Student: The target is Periplasmic protein: MKKLLIILALISRLIAEDSSDLDEIKEEDIPKILSIIKDGTKEHLPMMLDDYTTLVDIVSVNNAIEYRNRINSANEHVKTILKADKGTLIKTTFDNNKSYLCSDYETRSLLKKGAVFIYVFYDMNNAELFKFSIQEKDCQ

The starting minibinder is: MSRLSRRQVRRLRRRVRRLLESYERVVARYGPRRLEAFAFEGVEPESDEEAAAAAAYSASGGGLLRFLIEAAA

Predicted structure:
């Protein structure tokens, strides 16, 4: 609850500066918009998200954008979570990303026009640990 | 095919760049834990740069593993 309200306040400030162009987007614009996000993000990779998670790749195809993350599965605390609490990790990550994407004006506008946000998490050997997607229907 | 104007594309590219550069500067100055504090500990960003960094962070989905590890300890 607290982090959602803080995120909304932050986004409102940014929207006031820049966001009027997004009010006029069409469904056919989504692939280009996602490609621009992908290209700009790729220039900053790898991007350390926390002590245990790094964004290592990003791709866009049609109306989907896919964030590819690596989790430091060699860390002992991470091993414990993956063995005992993996389901909780998946659900909490999904709920947090869903809450952000659904409540942020700009990302919600993309979702409403058919964008799909995909999140993939790999271990240190690049094996997939889990994956989920968020679409407009998930914002119910 | 997309009907975005050259101006709209330029503005969107600039916005993406600004968000990610703000992220990098905040991480370089204060470390990644500053962004986690904004996301999970209720600390308010003190500048537009920190707010932009927090937005880029939240869009990327970081930070939840550390939270779970600390809650389990």
């Amino acid at each position: 609850m607290k982090k959602l309200l803080i995120i909304l306040a932050l986004i409102s400030r940014l929207i006031a500066e820049d966001s009027s162009d997004l009010d006029e987007i069409k469904e056919e614009d989504i692939p280009k918009i996602l490609s621009i996000i992908k290209d700009g993000t790729k220039e900053h990779l790898p991007m350390m998200l926390d002590d245990y998670t790094t964004l290592v790749d990003i791709v866009s195809v049609n109306n989907a954008i896919e964030y590819r993350n690596r989790i430091n599965s060699a860390n002992e605390h991470v091993k414990t979570i993956l063995k005992a609490d993996k389901g909780t990790l998946i659900k909490t990550t999904f709920d947090n990303n869903k809450s952000y994407l659904c409540s942020d004006y700009e990302t919600r506008s993309l979702l409403k026009k058919g964008a799909v946000f995909i999140y993939v998490f790999y271990d240190m050997n690049n094996a997939e640990l889990f994956k989920f997607s968020i679409q407009e229907k998930d914002c119910q | 095919m997309s009907r975005l104007s050259r101006r709209q594309v330029r503005r969107l590219r600039r916005r993406v760049r600004r968000l990610l550069e703000s992220y990098e500067r905040v991480v370089a100055r204060y470390g990644p834990r500053r962004l986690e504090a904004f996301a999970f500990e209720g600390v308010e960003p003190e500048s537009d740069e920190e707010a932009a960094a927090a937005a880029a962070y939240s869009a990327s989905g970081g930070g939840l593993l550390r939270f779970l590890i600390e809650a389990a300890a």

Tutor: Every structure and every effect on binding here is a computational prediction, not a measurement.

Student: In which direction does the binder mutation p.Leu4Tyr push binding?

Tutor: Sharply downward, by prediction. In the binder's opening loop, Leu4 rests against the target's Asp29, Lys32 and Ile33. With tyrosine, the binder cannot be placed reliably, so there are no new contacts to compare. The ring may be too bulky here. The starting design remains the current lead.

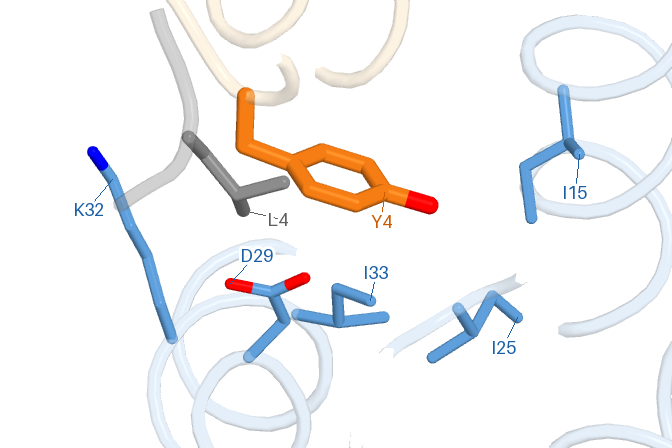
The p.Leu4Tyr site, with the old side chain gray, the new one orange, and target residues including Asp29, Lys32 and Ile33 blue. Dashes in these pictures mark polar contacts in a single prediction; the text goes by what most predictions agree on, which may be fewer bonds.

Student: What consequence does p.Pro32Leu have for binding?

Tutor: Predicted binding becomes stronger. Pro32, in the binder's second helix, only grazes target Asp51, whereas leucine lies against target Met48, Leu49 and Asp50. Its longer nonpolar side chain probably covers this strand better. This variant becomes the current lead.

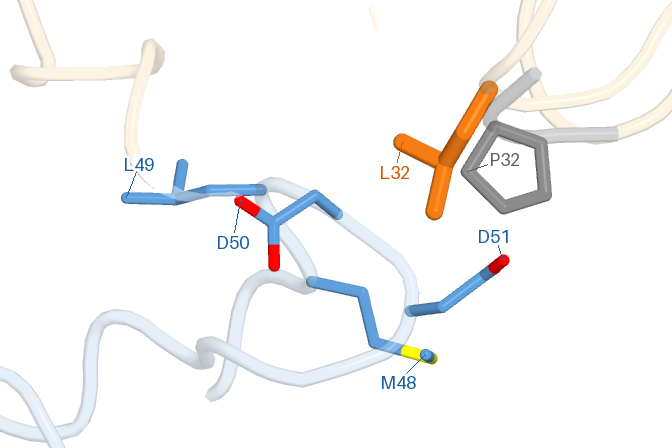
The p.Pro32Leu site with target Met48, Leu49, Asp50 and Asp51.

Student: Does p.Ser58Asn weaken or strengthen binding?

Tutor: It strengthens it in the prediction. Both residues sit against target Tyr100 from the binder's third helix. Elsewhere, binder Arg15 gains contact with target Glu106, while binder Leu20 loses target Thr41. These changes do not clearly explain the gain. Asn58 joins Leu32 in the current lead.

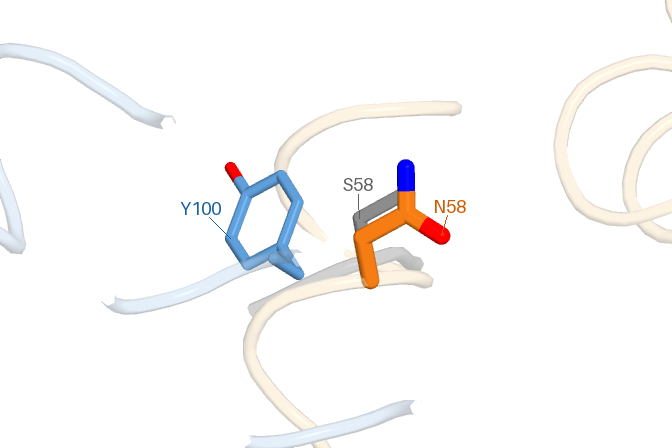
The p.Ser58Asn site beside target Tyr100.

Student: Which way does p.Leu4Val push binding?

Tutor: Steeply downward, as modelled. Valine in this loop keeps target Asp29 but loses Lys32 and Ile33, although binder Leu12 picks up the latter. Together with the tyrosine result, this suggests that the site suits leucine's particular reach and shape.

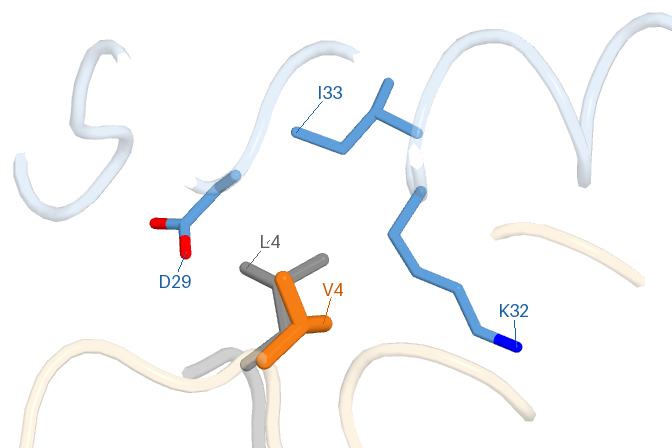
The p.Leu4Val site with target Asp29, Lys32 and Ile33.

Student: What does p.Ala59Arg do to binding?

Tutor: Binding is predicted to become stronger. Ala59, in the binder's third helix, offers a backbone hydrogen bond to target Tyr119. Arginine keeps that, lies against target Tyr100 and Thr107, hydrogen-bonds to Tyr100, and forms salt bridges with target Asp104 and Glu106. A long, positive side chain seems well matched to this aromatic and acidic patch.

Elsewhere, binder Gln8 and Leu20 gain contact with target Asp21 and Thr41 respectively, and the backbone of binder Ser60 bonds to target Asn69, while binder Arg15 loses its packing against target Glu106. Arg59 is carried forward in the current lead.

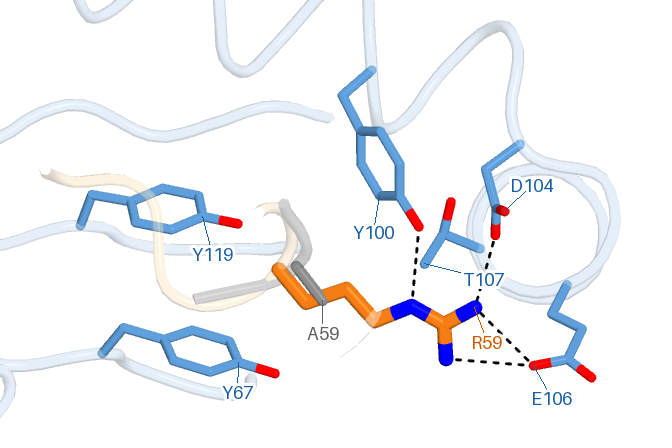
The p.Ala59Arg site with target Tyr100, Asp104, Glu106, Thr107 and Tyr119.

Student: Does p.Leu20Pro weaken or strengthen binding?

Tutor: It weakens predicted binding. Leu20, in the binder's first helix, touches target Thr41 and His44, and proline keeps only His44. Binder Leu4, Gln8 and Phe40 also lose contacts. Proline lacks the backbone hydrogen that a helix uses for bonding, so it may distort this segment.

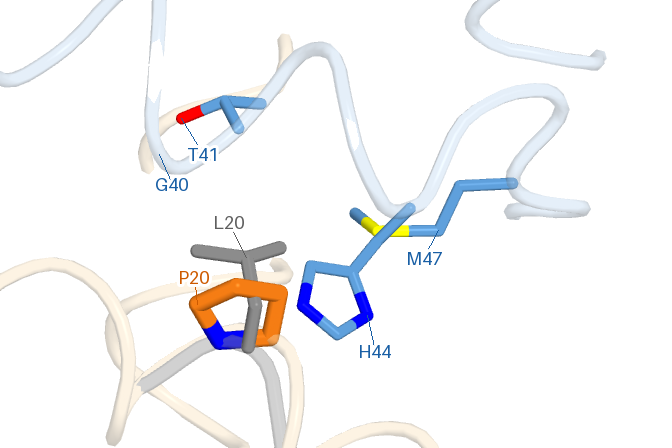
The p.Leu20Pro site with target Gly40, Thr41, His44 and Met47.

Student: In which direction does p.Phe40Tyr move binding?

Tutor: Nowhere much; the prediction stays put. Phe40, in the binder's second helix, leans on target Asn96, which tyrosine only brushes. The added hydroxyl finds no evident partner, and the current lead keeps phenylalanine.

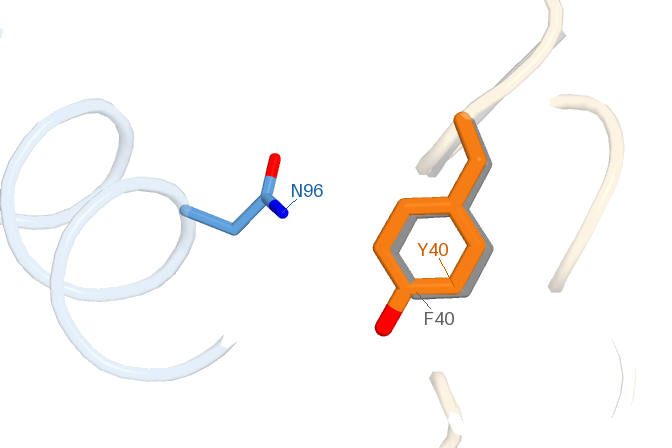
The p.Phe40Tyr site beside target Asn96.

Student: What consequence does p.Ser60Thr have?

Tutor: Computed binding becomes weaker. Ser60, in the binder's third helix, touches target Leu49 and makes a backbone hydrogen bond to target Asn69. Threonine keeps Leu49 and adds target Leu55, but the bond disappears, as does binder Gln8's contact with target Asp21. The extra methyl group may nudge the backbone out of position.

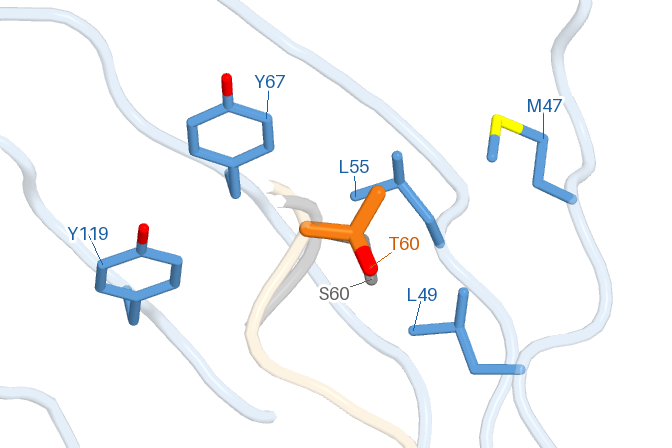
The p.Ser60Thr site with target Met47, Leu49, Leu55, Tyr67 and Tyr119.

Student: Does p.Leu68Met weaken or strengthen binding?

Tutor: Neither; predicted binding is steady. In the binder's fourth helix, leucine contacts target Leu89, and methionine also reaches target Ile81 and Thr88. Binder Gln8 trades target Asp21 for a hydrogen bond to target Glu24. The cost of ordering a more flexible side chain may offset the wider contact. Leucine stays.

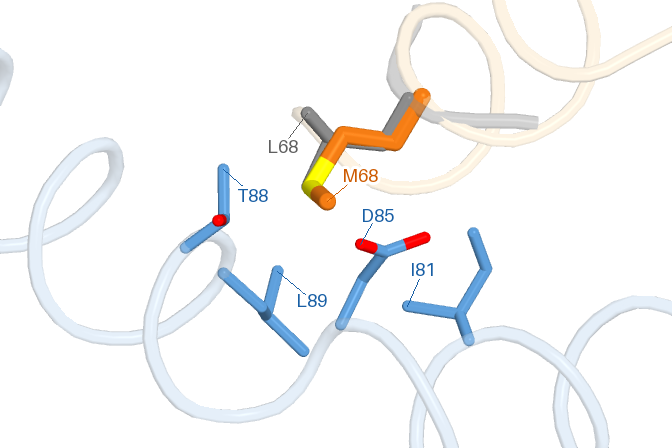
The p.Leu68Met site with target Ile81, Asp85, Thr88 and Leu89.

Student: Which way does p.Tyr23Trp push binding?

Tutor: Neither way, as modelled. Tyr23, in the binder's first helix, rests on target Met47 and hydrogen-bonds to the backbone of target Met48. Tryptophan gives up that bond but spans target Met47 and Leu49, and binder Glu24 also meets Met47. Binder Arg3, Arg59 and Ser60 lose polar interactions. The added nonpolar contact may balance these losses, and the mutation is not kept.

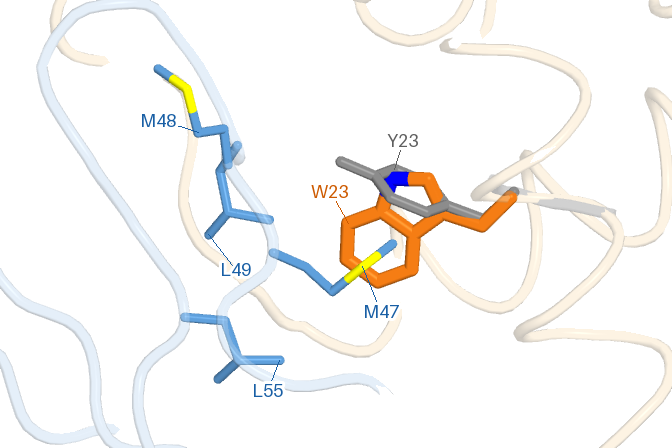
The p.Tyr23Trp site with target Met47, Met48, Leu49 and Leu55.

Student: What effect does p.Glu36Pro have on binding?

Tutor: Predicted binding becomes much weaker. Glu36, in the binder's second helix, sits near the similarly negative target Asp50. Proline removes that pairing but hardly reaches target Leu49, and binder Leu32 and Tyr57 lose, respectively, their packing and hydrogen bond with Leu49. Disturbing the helix probably costs more than relieving the repulsion gains.

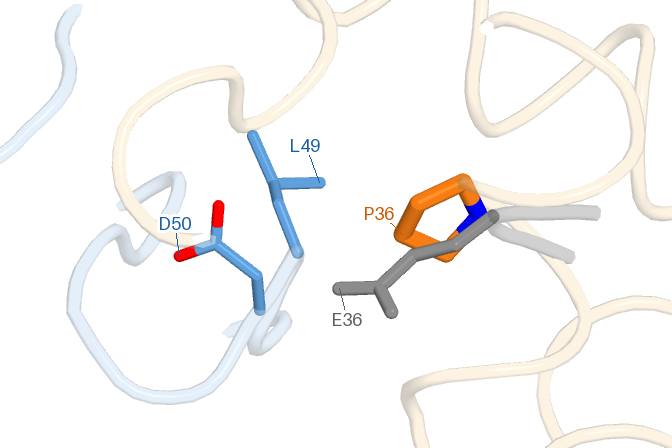
The p.Glu36Pro site with target Leu49 and Asp50.

Student: Does p.Leu20Asn weaken or strengthen binding?

Tutor: Neither, according to the prediction. Asparagine still touches target His44 and replaces leucine's packing against target Thr41 with hydrogen bonds to Thr41 and the backbone of target Gly40. Binder Phe40 loses target Asn96. Polar bonds can apparently substitute here, which suggests that proline's problem at this position is more than the loss of leucine. The current lead retains Leu20.

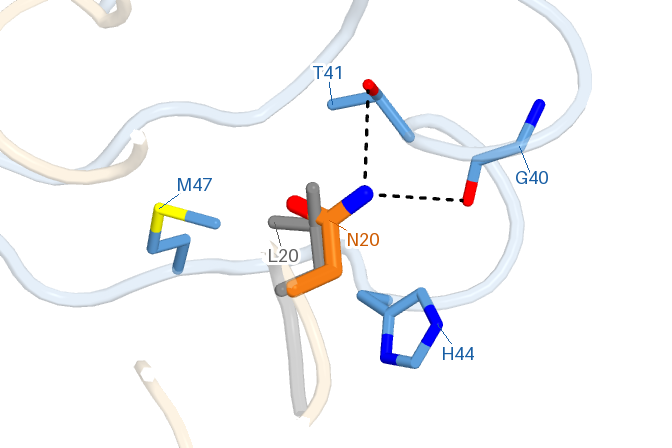
The p.Leu20Asn site with target Gly40, Thr41, His44 and Met47.

Student: In which direction does p.Leu32Phe push binding?

Tutor: Computed binding stays about where it is. Phenylalanine covers target Met48, Leu49 and Asp50 just as leucine does, while binder Arg3, Arg13 and Tyr57 lose interactions. Either hydrophobic side chain seems able to cover the strand, with no benefit from extra bulk, so leucine remains.

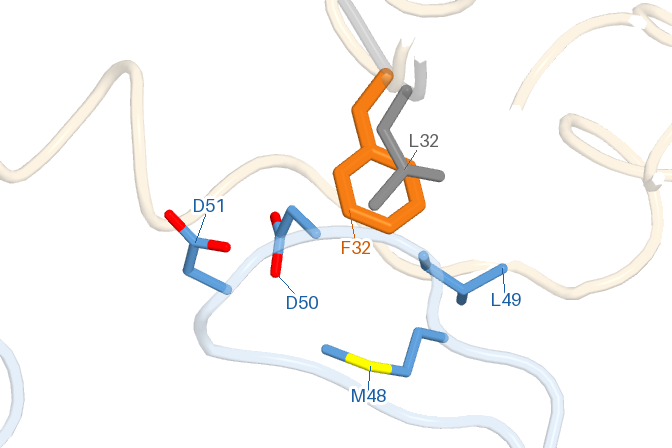
The p.Leu32Phe site with target Met48, Leu49, Asp50 and Asp51.

Student: What consequence does p.Ala56Arg have?

Tutor: Binding is expected to become far weaker. Ala56, in the binder's third helix, just skims target Met47. Arginine finds no stable partner, and the binder shifts. Its Leu32 and Tyr57 come away from target Leu49 and its Phe40 from target Asn96, though its Gly63 backbone bonds to target Asp50. There is probably no room for a long, charged side chain in the original arrangement.

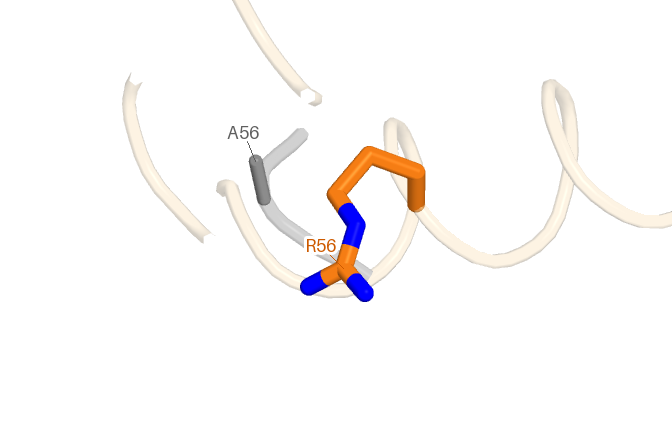
The p.Ala56Arg site, with the old binder laid onto the new pose.

Student: Does p.Met1Asn weaken or strengthen binding?

Tutor: Neither; it holds steady in the prediction. At the tip of the binder's opening loop, both residues make only glancing contact with target Glu28, so this side chain probably contributes little. The current lead is unchanged.

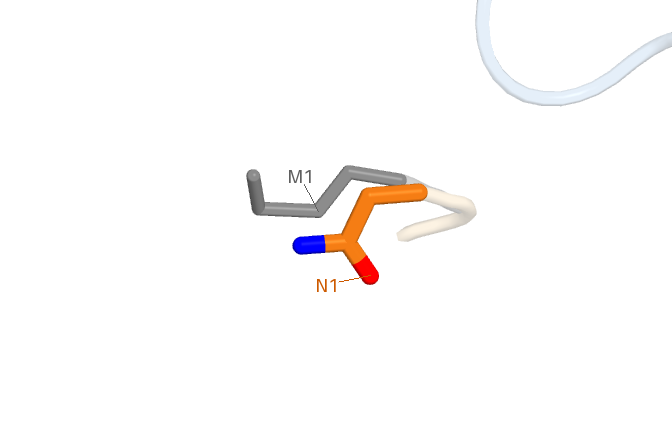
A close view of the p.Met1Asn site.

Student: Which way does p.Gly63Tyr move binding?

Tutor: Far downward, as computed. Gly63, in the loop before the binder's fourth helix, lightly touches target Leu49, Asp50 and Thr53. With tyrosine, the binder repositions and the ring meets target Ile37 instead. Binder Tyr57 loses its hold on target Leu49, and binder Phe40 leaves target Asn96. The loop may need glycine's small size or backbone freedom.

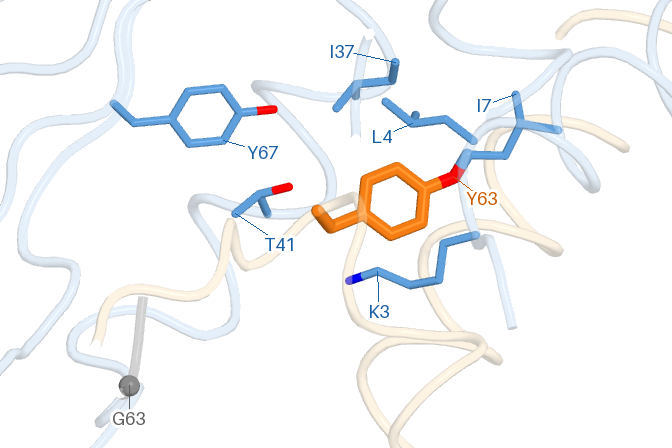
The p.Gly63Tyr site, with the old binder laid onto the new pose, and target residues including Ile37, Thr41 and Tyr67.

Student: What does p.Leu65Phe do to binding?

Tutor: Very little; predicted binding is about the same. Leu65, in the binder's fourth helix, nestles among target Tyr52, Ile71, Ile81 and Leu89. Phenylalanine exchanges Tyr52 and Ile81 for target Phe121 and Phe130, while binder Leu32 and Phe40 lose contacts. It looks like an even trade within a hydrophobic pocket, and leucine is retained.

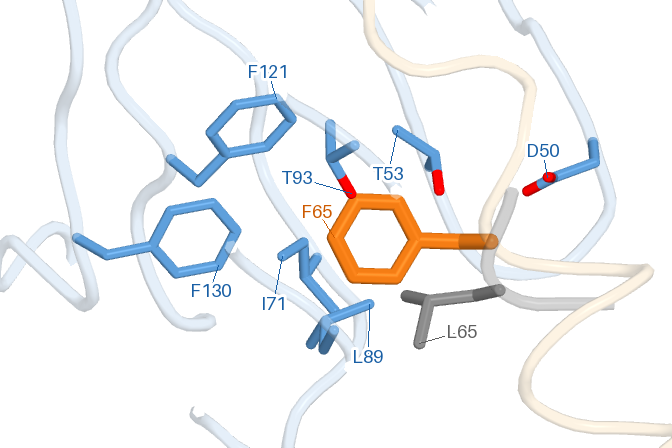
The p.Leu65Phe site with target residues including Ile71, Leu89, Phe121 and Phe130.

Student: Does p.Gly63Phe weaken or strengthen binding?

Tutor: It weakens it in the prediction. Where glycine makes only light contact, phenylalanine reaches target Ile71, Leu89, Thr93 and Phe121, while binder Leu64 loses Thr93. Both aromatic replacements fare worse than glycine, so new hydrophobic contact apparently cannot repay the disturbance to this loop.

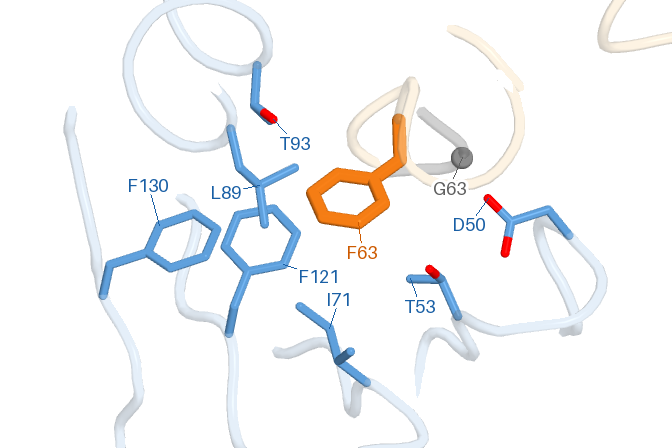
The p.Gly63Phe site with target residues including Ile71, Leu89, Thr93 and Phe121.

Student: In which direction does p.Phe40His push binding?

Tutor: Nowhere; modelled binding stays put. Like tyrosine, histidine loosens the contact with target Asn96, and binder Arg11 replaces binder Gln8 in packing against target Asp21. Close contact between this ring and Asn96 seems dispensable. The mutation is not adopted.

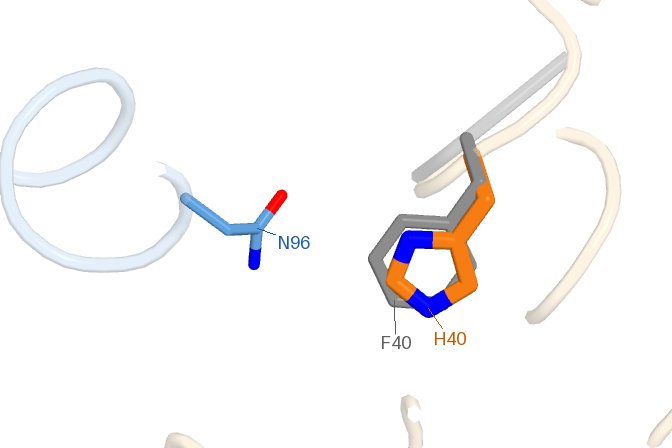
The p.Phe40His site beside target Asn96.

Student: Which design comes out best overall?

Tutor: The one carrying p.Pro32Leu, p.Ser58Asn and p.Ala59Arg. It is predicted to bind far better than the starting design, with a confidently modelled interface. Its sequence is: MSRLSRRQVRRLRRRVRRLLESYERVVARYGLRRLEAFAFEGVEPESDEEAAAAAAYNRSGGGLLRFLIEAAA

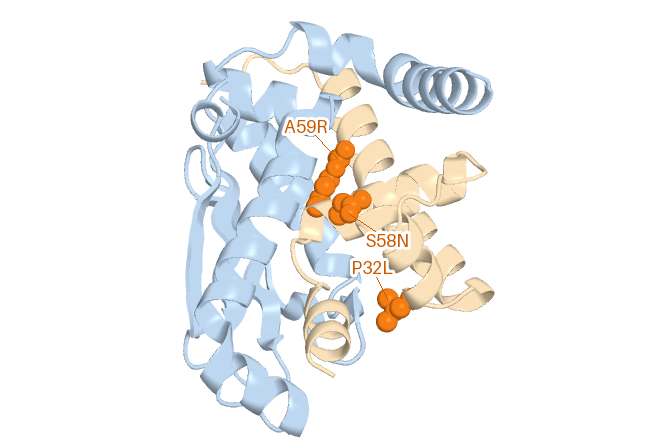
The whole final complex, with the target pale blue, the binder pale orange, and the side chains from p.Pro32Leu, p.Ser58Asn and p.Ala59Arg as orange spheres.

Student: What does this target want from a binder?

Tutor: The predictions favor a hydrophobic side chain at binder position 32, leucine or phenylalanine, against the target strand from Met48 to Asp50. They favor arginine at 59, where it reaches the target's Tyr100 and acidic Asp104 and Glu106, and asparagine over serine at 58, for reasons that remain unclear. They also favor keeping the binder's Leu4 beside target Asp29 and Lys32, along with its small Ala56, Ser60 and Gly63.

Other parts of the modelled interface allow more choice. Binder position 20 accepts leucine or asparagine against target Thr41 and His44, and 23 accepts tyrosine or tryptophan against target Met47. Near target Leu89, binder Leu65 and Leu68 tolerate the hydrophobic replacements tried, while the changes at binder positions 1 and 40 matter little. The binder's Arg11, Arg15 and Arg18 form salt bridges with acidic target residues, though no variant tests their importance.

The predictions argue against proline at the binder's helical positions 20 and 36, valine or tyrosine at 4, arginine at 56, threonine at 60 and aromatic rings at 63. Added contact seems to help most when the binder's backbone and its existing interactions with the target stay in place.